# Fitting a nanobody to a Pseudomonas glutamine amidotransferase domain

A site that mixes exposed prolines and aromatic rings with charged side chains poses a chemical problem: a binder must cover the nonpolar patches without burying charges unpaired. Here that site lay on a glutamine amidotransferase domain-containing protein from Pseudomonas. All structures and changes in binding below were predicted, and none was measured.

Target sequence: MKKIACIQHLAEEGPGALADWALGRDVAIELFRGDLGQLPTHEDYDAYVLLGGPFNVVGADCPPWLEQEKVWLGNLLRKAKPVLGICLGGQLLADRLGAQVAPIDHPEGGWCEVELIGDGEDGGQNMQVLQWHERGFALPAGARHLARGSDWENQAYSVGDGMIGLQFHPEWTPQIVKALNHRFTAESPLPMPSPSDEARYARMHQWFFGLLDRWSASWSK

Starting nanobody: DVQLVESGGGLVQAGGSLRLSCAASGFTYSDFEDYWGRQAPGKGREWVSGIRSGVDYTYYADSVKGRFTISRDNAKNTLYLQMNNLKPEDTALYYCARFVISPFYRVYWGQGTQVTVSS

Predicted structure:
Amino acid sequence: MKKIACIQHLAEEGPGALADWALGRDVAIELFRGDLGQLPTHEDYDAYVLLGGPFNVVGADCPPWLEQEKVWLGNLLRKAKPVLGICLGGQLLADRLGAQVAPIDHPEGGWCEVELIGDGEDGGQNMQVLQWHERGFALPAGARHLARGSDWENQAYSVGDGMIGLQFHPEWTPQIVKALNHRFTAESPLPMPSPSDEARYARMHQWFFGLLDRWSASWSK
Amino acid sequence: DVQLVESGGGLVQAGGSLRLSCAASGFTYSDFEDYWGRQAPGKGREWVSGIRSGVDYTYYADSVKGRFTISRDNAKNTLYLQMNNLKPEDTALYYCARFVISPFYRVYWGQGTQVTVSS
């Protein structure tokens, strides 16, 4: 059985659709609360996922537990471990790969459109995704640009076979969005889930499962 | 206006104790992490200890574990750092910071209070 270590940084932002994919593929997930200083103590995992959270990965405002996570992540990258970063996690991965993370001119929240890049089945297609961020990442050196948006160009990247960063939240479910809206109230830009959103969630999750299938095919190298 | 004001610094002999205070005012109570940091002359800034609101979680730098204790008085909105068995290498400007856990992460800083430990 393949196993993922998943680093969570906020109680409301769990693995979401990642857990649905894992269950359907007989993949085990072990959760670690990185914001409480919990990180894996061994490396007996096939891959690592870094989830989102309302924190800054660079500068004087980076909290001590995230600085600890940066050190830990640097070690994984030196060992070429597979890593998927989502939002904060995508920024953290980009930072550790030498790319700049900085404020963006037009913060994104709610349903936004991205263009998928490449010649594959998804290349040139637009997709609606859930967003919530005020910072963005530059592409790391040698990265493939996987998705772009009109308000922020760098929406997804990969480096080699095993490292993927996403700015948007393909893992979010209606349950996670409800929890975030409850916690952050009027400060949340996320529309309350409704039946009219079902197709958007399904398309986004279908894309995410395809990404995870391709990514996980590389783990046995 | 939000404000963090440190007090309790001073000159103390090695082996001695001090208690630092950080009074917070003007904040709406929400999710936050409070930290003590320090900066010695000619050196970079170092996080010393932290405590989170609403969760039983504390952080201590390895250099101070077992000697320093962080605490909060929620009624007084005041953060404390009890520093025991002080060493000359603890000499620094000590400051508090509040990390507000919100959709748009904000950190607020105090001005600092000097601690000088004589050998």
């Amino acid at each position: 059985m393949k196993k993922i270590a998943c680093i969570q940084h906020l109680a409301e932002e769990g693995p979401g659709a990642l857990a649905d994919w894992a269950l359907g593929r007989d993949v085990a997930i072990e959760l670690f609360r990185g914001d409480l200083g919990q990180l894996p103590t061994h490396e007996d995992y096939d891959a690592y996922v870094l989830l989102g959270g309302p924190f800054n990965v660079v500068g004087a405002d980076c909290p001590p537990w995230l600085e600890q996570e940066k050190v830990w992540l640097g070690n994984l990258l030196r060992k070429a471990k597979p890593v998927l970063g989502i939002c904060l996690g995508g920024q953290l991965l980009a930072d550790r790969l030498g790319a700049q993370v900085a404020p963006i001119d037009h913060p994104e929240g709610g349903w936004c459109e991205v263009e998928l890049i490449g010649d594959g089945e998804d290349g040139g297609q637009n997709m609606q995704v859930l967003q919530w961020h005020e910072r963005g990442f530059a592409l790391p050196a040698g990265a493939r640009h996987l998705a772009r948006g009109s308000d922020w160009e760098n929406q997804a990247y990969s480096v080699g076979d095993g490292m993927i960063g996403l700015q948007f939240h393909p893992e979010w479910t209606p349950q996670i969005v409800k929890a975030l809206n409850h916690r952050f109230t009027a400060e949340s830009p996320l529309p309350m889930p409704s039946p009219s959103d079902e197709a958007r969630y399904a398309r986004m999750h279908q894309w995410f499962f395809g990404l995870l299938d391709r990514w996980s095919a590389s783990w046995s190298k | 206006d939000v404000q963090l004001v440190e007090s309790g610094g001073g000159l103390v002999q090695a082996g001695g104790s001090l208690r630092l205070s950080c009074a917070a005012s003007g904040f709406t109570y929400s999710d936050f992490e409070d930290y003590w940091g320090r900066q010695a002359p000619g050196k970079g800034r170092e996080w010393v200890s932290g405590i989170r609101s609403g969760v039983d979680y504390t952080y201590y730098a390895d250099s101070v574990k077992g000697r320093f204790t962080i605490s909060r008085d929620n009624a007084k909105n005041t953060l404390y750092l009890q520093m025991n068995n002080l060493k000359p290498e603890d000499t620094a400007l000590y400051y508090c910071a509040r990390f507000v856990i919100s959709p748009f992460y904000r950190v607020y800083w105090g001005q600092g209070t000097q601690v000088t430990v004589s050998s």

Numbering runs sequentially along each chain, without an antibody scheme, and residues belong to the nanobody unless labelled as the target's. Each trial modified the reference, the best design so far, which was replaced only when the modelled interaction got stronger.

## Trial 1: Y57L/F99R

Y57 in CDR2 rested on target L36, and F99 in CDR3 on target D61 and P63. The modelled interaction got much weaker. No reliable pose emerged, so neither change could be singled out.

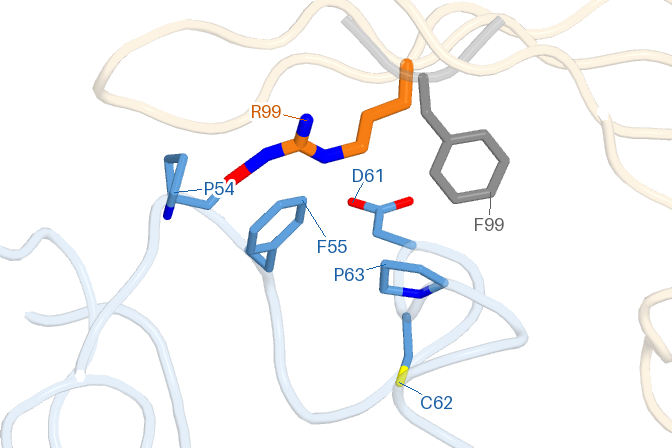
F99R near target D61 and P63, with the old side chain gray, the new one orange and target residues blue. In every panel, a dashed line is a polar contact in that particular model; only those that persist from model to model count as bonds in the text.

## Trial 2: E33I/Y35F/I101E

In CDR1, E33 hydrogen-bonded to target W65 and Y35 lay against target P64; I101 in CDR3 met target F55. Predicted binding weakened sharply, leaving the pose uncertain. Losing a hydrogen bond or placing a carboxylate beside a nonpolar ring may have contributed.

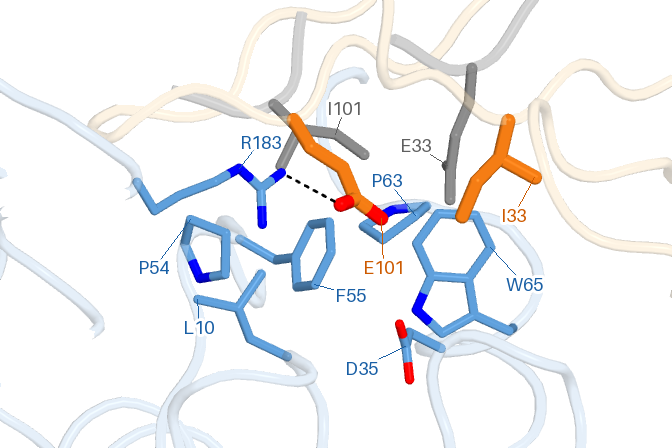
I101E and E33I near target F55 and W65.

## Trial 3: E33F/R52M

These changes replaced E33, the partner of target W65, and R52 in CDR2, which lay near target R33 and bound target D35 by a salt bridge and a hydrogen bond. The modelled interaction weakened. F33 packed against target F55 and W65, and M52 against target L36, but nonpolar contact apparently could not repay the lost polar bonds.

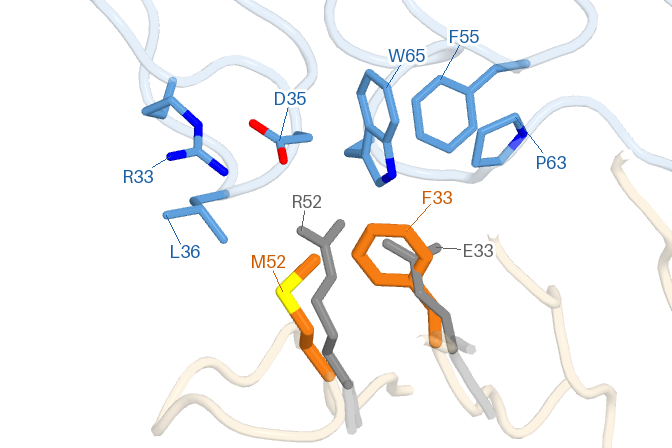
R52M and E33F near target D35, L36, F55 and W65.

## Trial 4: Y57W/Y105G

Y57 touched target L36, while Y105 in CDR3 covered target P54, F55, N56 and D61. The modelled interaction got stronger, and this became the reference. W57 retained target L36 and G105 only grazed target P54, while Y29 gained target E187 and F104 gained target W132. The larger indole or a resettled CDR3 could have been responsible.

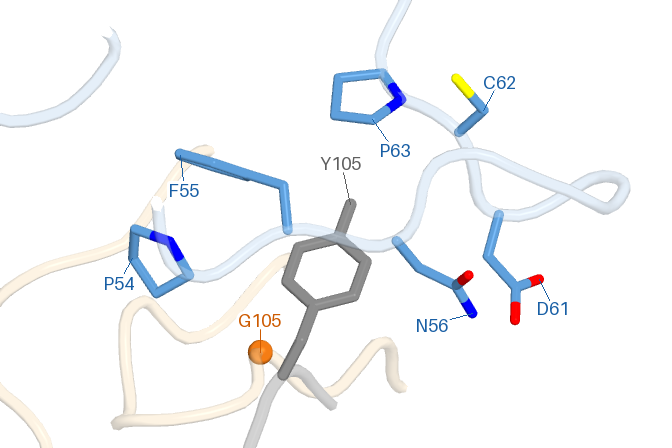
Y105G near target P54, F55, N56 and D61.

## Trial 5: F32Y/S102G

F32 in CDR1 had no persistent target contact, and S102 in CDR3 merely brushed target P54 and F184. Predicted binding stayed about the same, so neither change was kept. The replacements were equally uninvolved, which probably explains the tolerance.

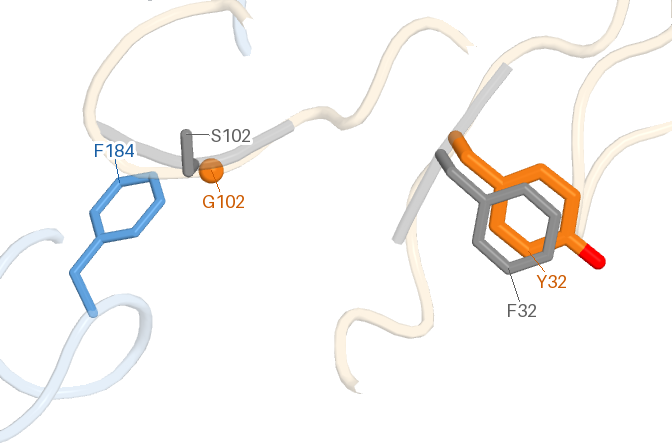
S102G and F32Y with target F184.

## Trial 6: S102G/V107T

S102 skimmed target P54 and F184, and V107 in CDR3 leaned on target D61. The result was a weaker modelled interaction. T107 hydrogen-bonded to target D61, but F99 lost target D61 and C62, and Y29 lost its packing on target E187. Those losses may have outweighed the new bond.

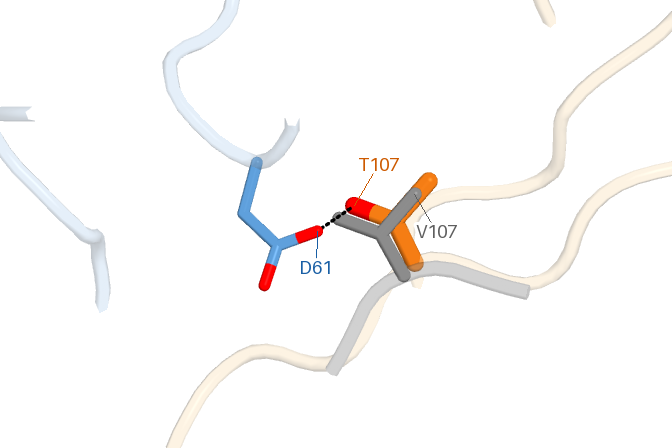
V107T beside target D61.

## Trial 7: Y29S/D31N/R52G

Y29 in CDR1 packed against and hydrogen-bonded to target E187; D31 and R52 formed salt bridges with target R183 and D35, respectively. The modelled interaction became far weaker, with no dependable pose. Removing both charge pairs at once was a plausible cause.

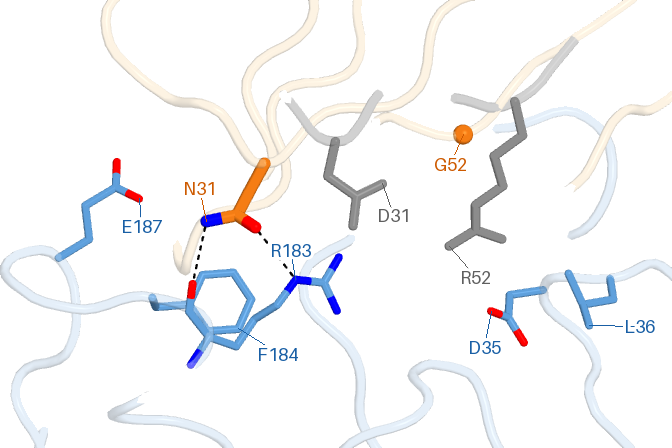
D31N and R52G near target D35 and R183.

## Trial 8: Y29F/R52G/P103A

Y29 engaged target E187, R52 paired with target D35, and P103 in CDR3 sat among target W132, F184 and E187. A large weakening was predicted. A103 kept target W132 and E187, but F29 scarcely reached the target, G52 lost contact, and E33 no longer bonded to target W65. The cost was probably shared.

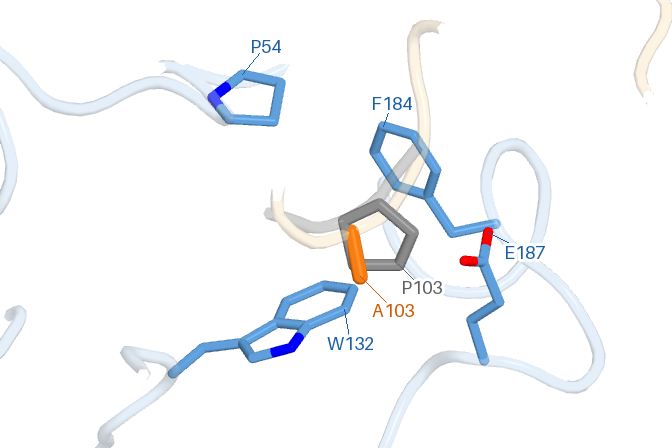
P103A near target W132, F184 and E187.

## Trial 9: W57I/P103E/F104N

W57 covered target L36, P103 met target W132, F184 and E187, and F104 lay along target W132, H133 and E134. The modelled interaction weakened greatly. I57 still reached target L36, but E103 disengaged and N104 moved to target P54. Polar side chains seemed poor substitutes for rings here, especially a glutamate near target acids.

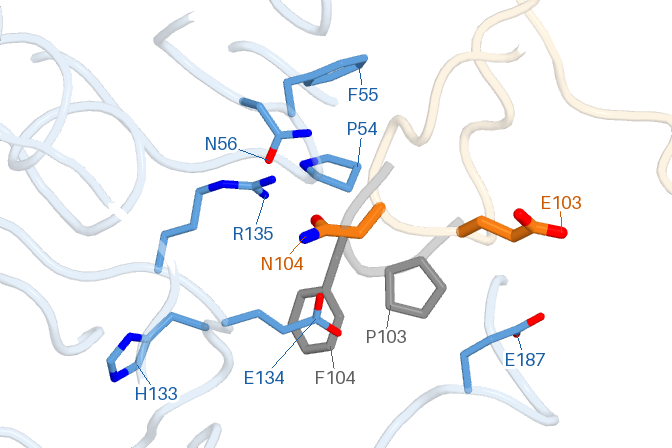
F104N and P103E near target P54, E134 and E187.

## Trial 10: Y29R/F99I/I101K

Y29 bonded to target E187, F99 spanned target D61 through P63, and I101 lightly touched target L10, P54, R183 and F184. Binding got weaker in the model. R29 formed a salt bridge with target E187, I99 kept only target P63, and K101 made glancing contacts. Partly desolvating a lysine without a firm partner may have been costly.

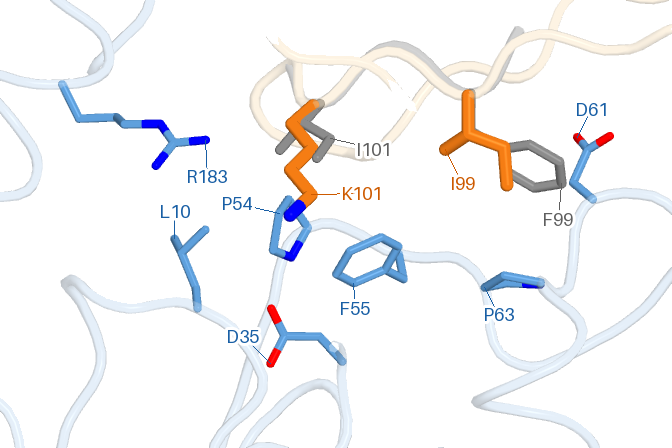
I101K and F99I near target D35, F55, P63 and R183.

## Trial 11: Y29Q/I101T

Y29 lay against target E187, while I101 made only light contacts, including target F184. The modelled interaction came out much weaker. T101 packed against target F184, but Q29 found no lasting partner, suggesting that a flexible amide could not replace the phenol ring.

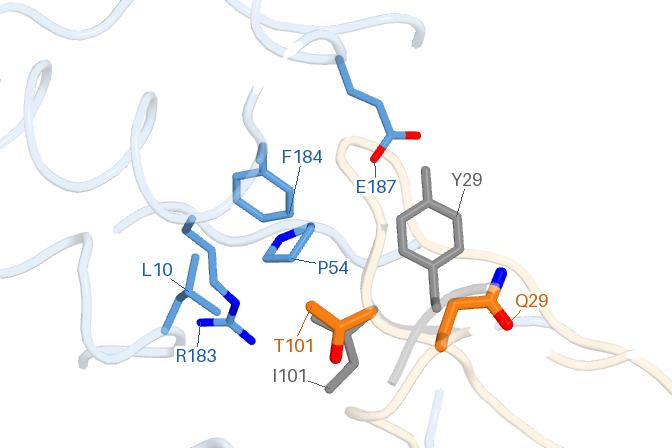
I101T and Y29Q near target F184 and E187.

## Trial 12: R52N/I101W/S102M

R52 paired with target D35, and both I101 and S102 grazed target P54 and F184. Predicted binding fell steeply, and the nanobody could not be placed reliably. A lost charge pair and crowding in CDR3 were both possible causes.

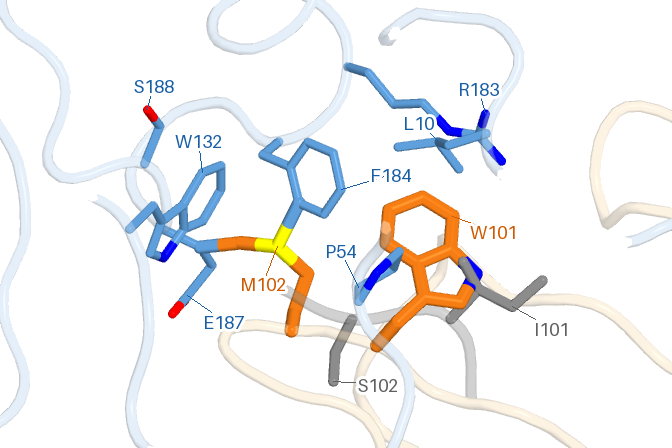
I101W and S102M near target P54, R183 and F184.

## Trial 13: Y29K/Y59L

Y29 contacted target E187, and Y59 in CDR2 rested on target P64. Replacing both made the modelled interaction far weaker. K29 formed a salt bridge with target E187, while L59 lost contact. As in trial 10, adding this charge pair apparently failed to offset the accompanying losses.

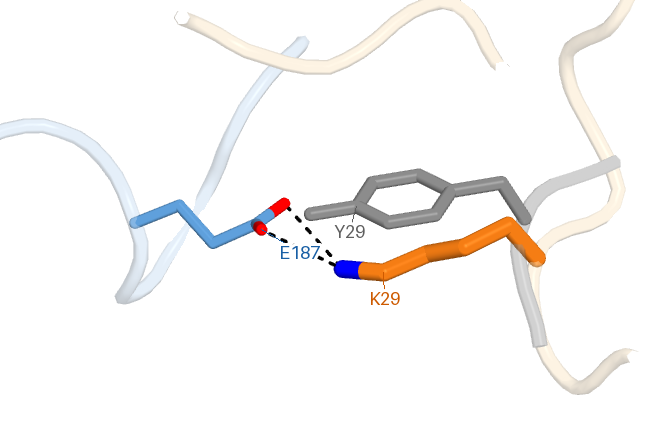
Y29K beside target E187.

## Trial 14: E33T/S102P

E33 accepted a hydrogen bond from target W65, and S102 brushed target P54 and F184. The computed interaction got much weaker, with no trustworthy pose. Threonine may have been too short for that bond, or proline may have distorted CDR3.

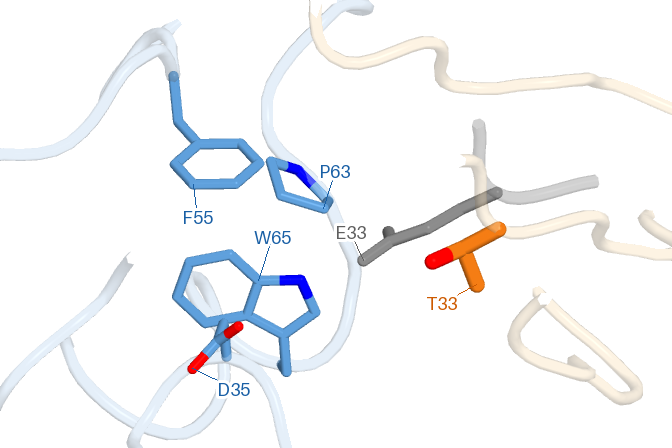
E33T near target F55 and W65.

## Trial 15: D31K/P103W/F104V

D31 paired with target R183, while P103 and F104 covered the patch around target W132. The modelled interaction weakened severely. W103 made broad contacts, reaching target E13 and G53, but K31 faced the positive target R183 and V104 hardly touched the surface. Repulsion and lost aromatic packing probably outweighed the gain.

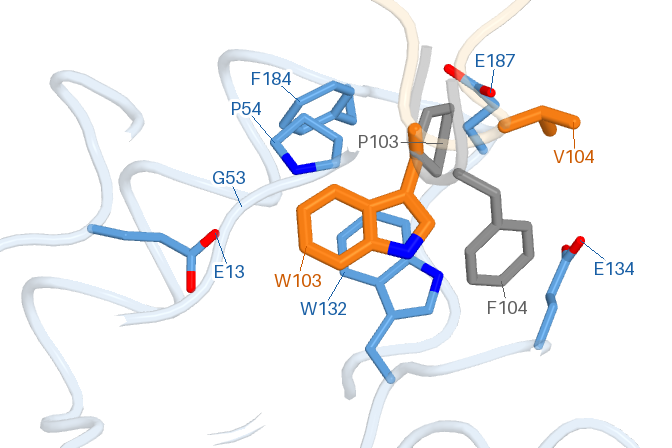
P103W and F104V near target W132, E134 and F184.

## Trial 16: W57I/G105Y

W57 lay on target L36, and G105 just reached target P54. A weaker interaction was predicted. Y105 regained target P54, F55 and N56, but I57 lost contact and F104 left target W132 and H133. Set beside trial 4, this suggested that the indole mattered, without isolating it.

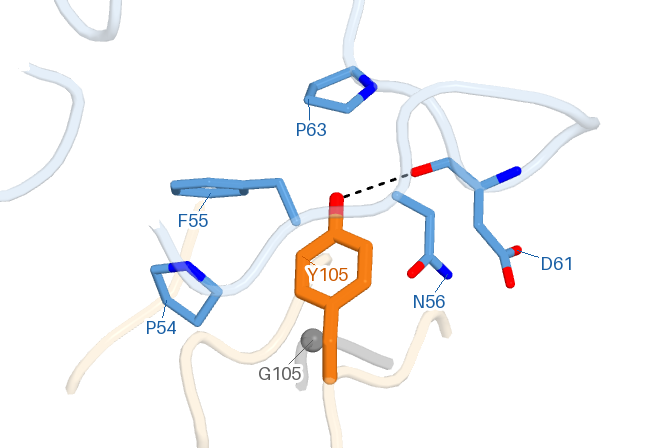
G105Y near target P54, F55, N56 and D61.

## Trial 17: S102G/G105Y/V107T

S102 and G105 both skimmed target P54, and V107 touched target D61. The modelled interaction grew stronger, and all three changes entered the reference. Y105 covered target P54, F55 and N56, while T107 stayed on target D61. Trial 6 differed only in lacking G105Y, so tyrosine helped in this background, probably through ring packing.

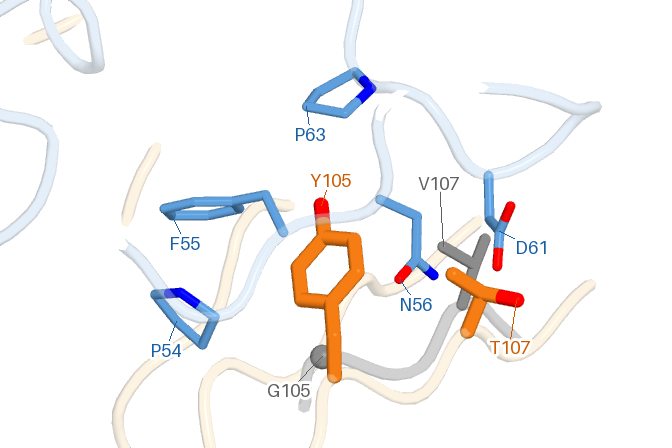
G105Y and V107T near target P54, F55, N56 and D61.

## Trial 18: F32Y/F99G

F32 had no regular target partner, whereas F99 pressed on target D61 and P63. Predicted binding strengthened, and both changes were kept. Neither new residue held a target contact, but P103 regained target W132, F104 regained target H133, and the Y105 backbone bonded to target N56. Glycine may have let CDR3 settle, although its effect was not separated from that of F32Y.

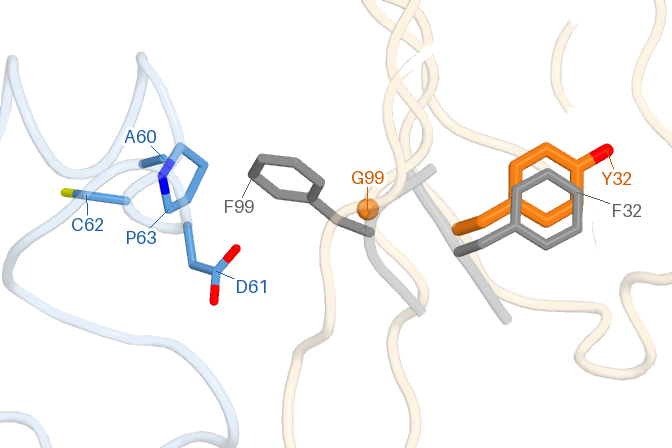
F99G and F32Y with target D61 and P63.

## The final design: F32Y/Y57W/F99G/S102G/V107T

Trial 18 gave the best design, with a confidently predicted interface and a modelled interaction far stronger than at the start.

Final sequence: DVQLVESGGGLVQAGGSLRLSCAASGFTYSDYEDYWGRQAPGKGREWVSGIRSGVDWTYYADSVKGRFTISRDNAKNTLYLQMNNLKPEDTALYYCARGVIGPFYRTYWGQGTQVTVSS

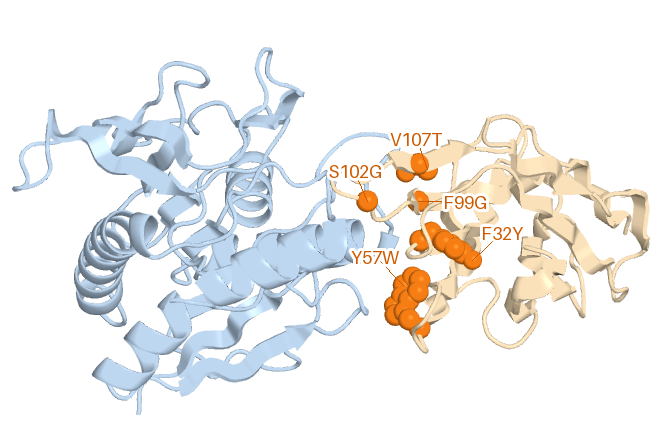
The final complex, with the target pale blue, the nanobody pale orange and side chains that differ from the start as orange spheres.

## What this target wants from a binder

The predictions favored rings on the target's nonpolar patches: W57 on target L36 and W65; Y35, W47 and Y59 around target P64; P103 and F104 around target W132; and Y105, alongside the aliphatic I101, on target F55.

They also favored matched polar partners: acidic D31 with target R183, basic R52 and R106 with target D35 and E134, and hydrogen bonds from Y29, E33 and T107 to target E187, W65 and D61, respectively. Glycine sufficed at nanobody positions 99 and 102.

Designs fared worse in the model when they removed the original salt bridges, put a positive charge at nanobody position 31, made positions 101, 103 or 104 polar, or replaced Y29 or E33. Because changes came in groups, most of these preferences remain inferences from combinations.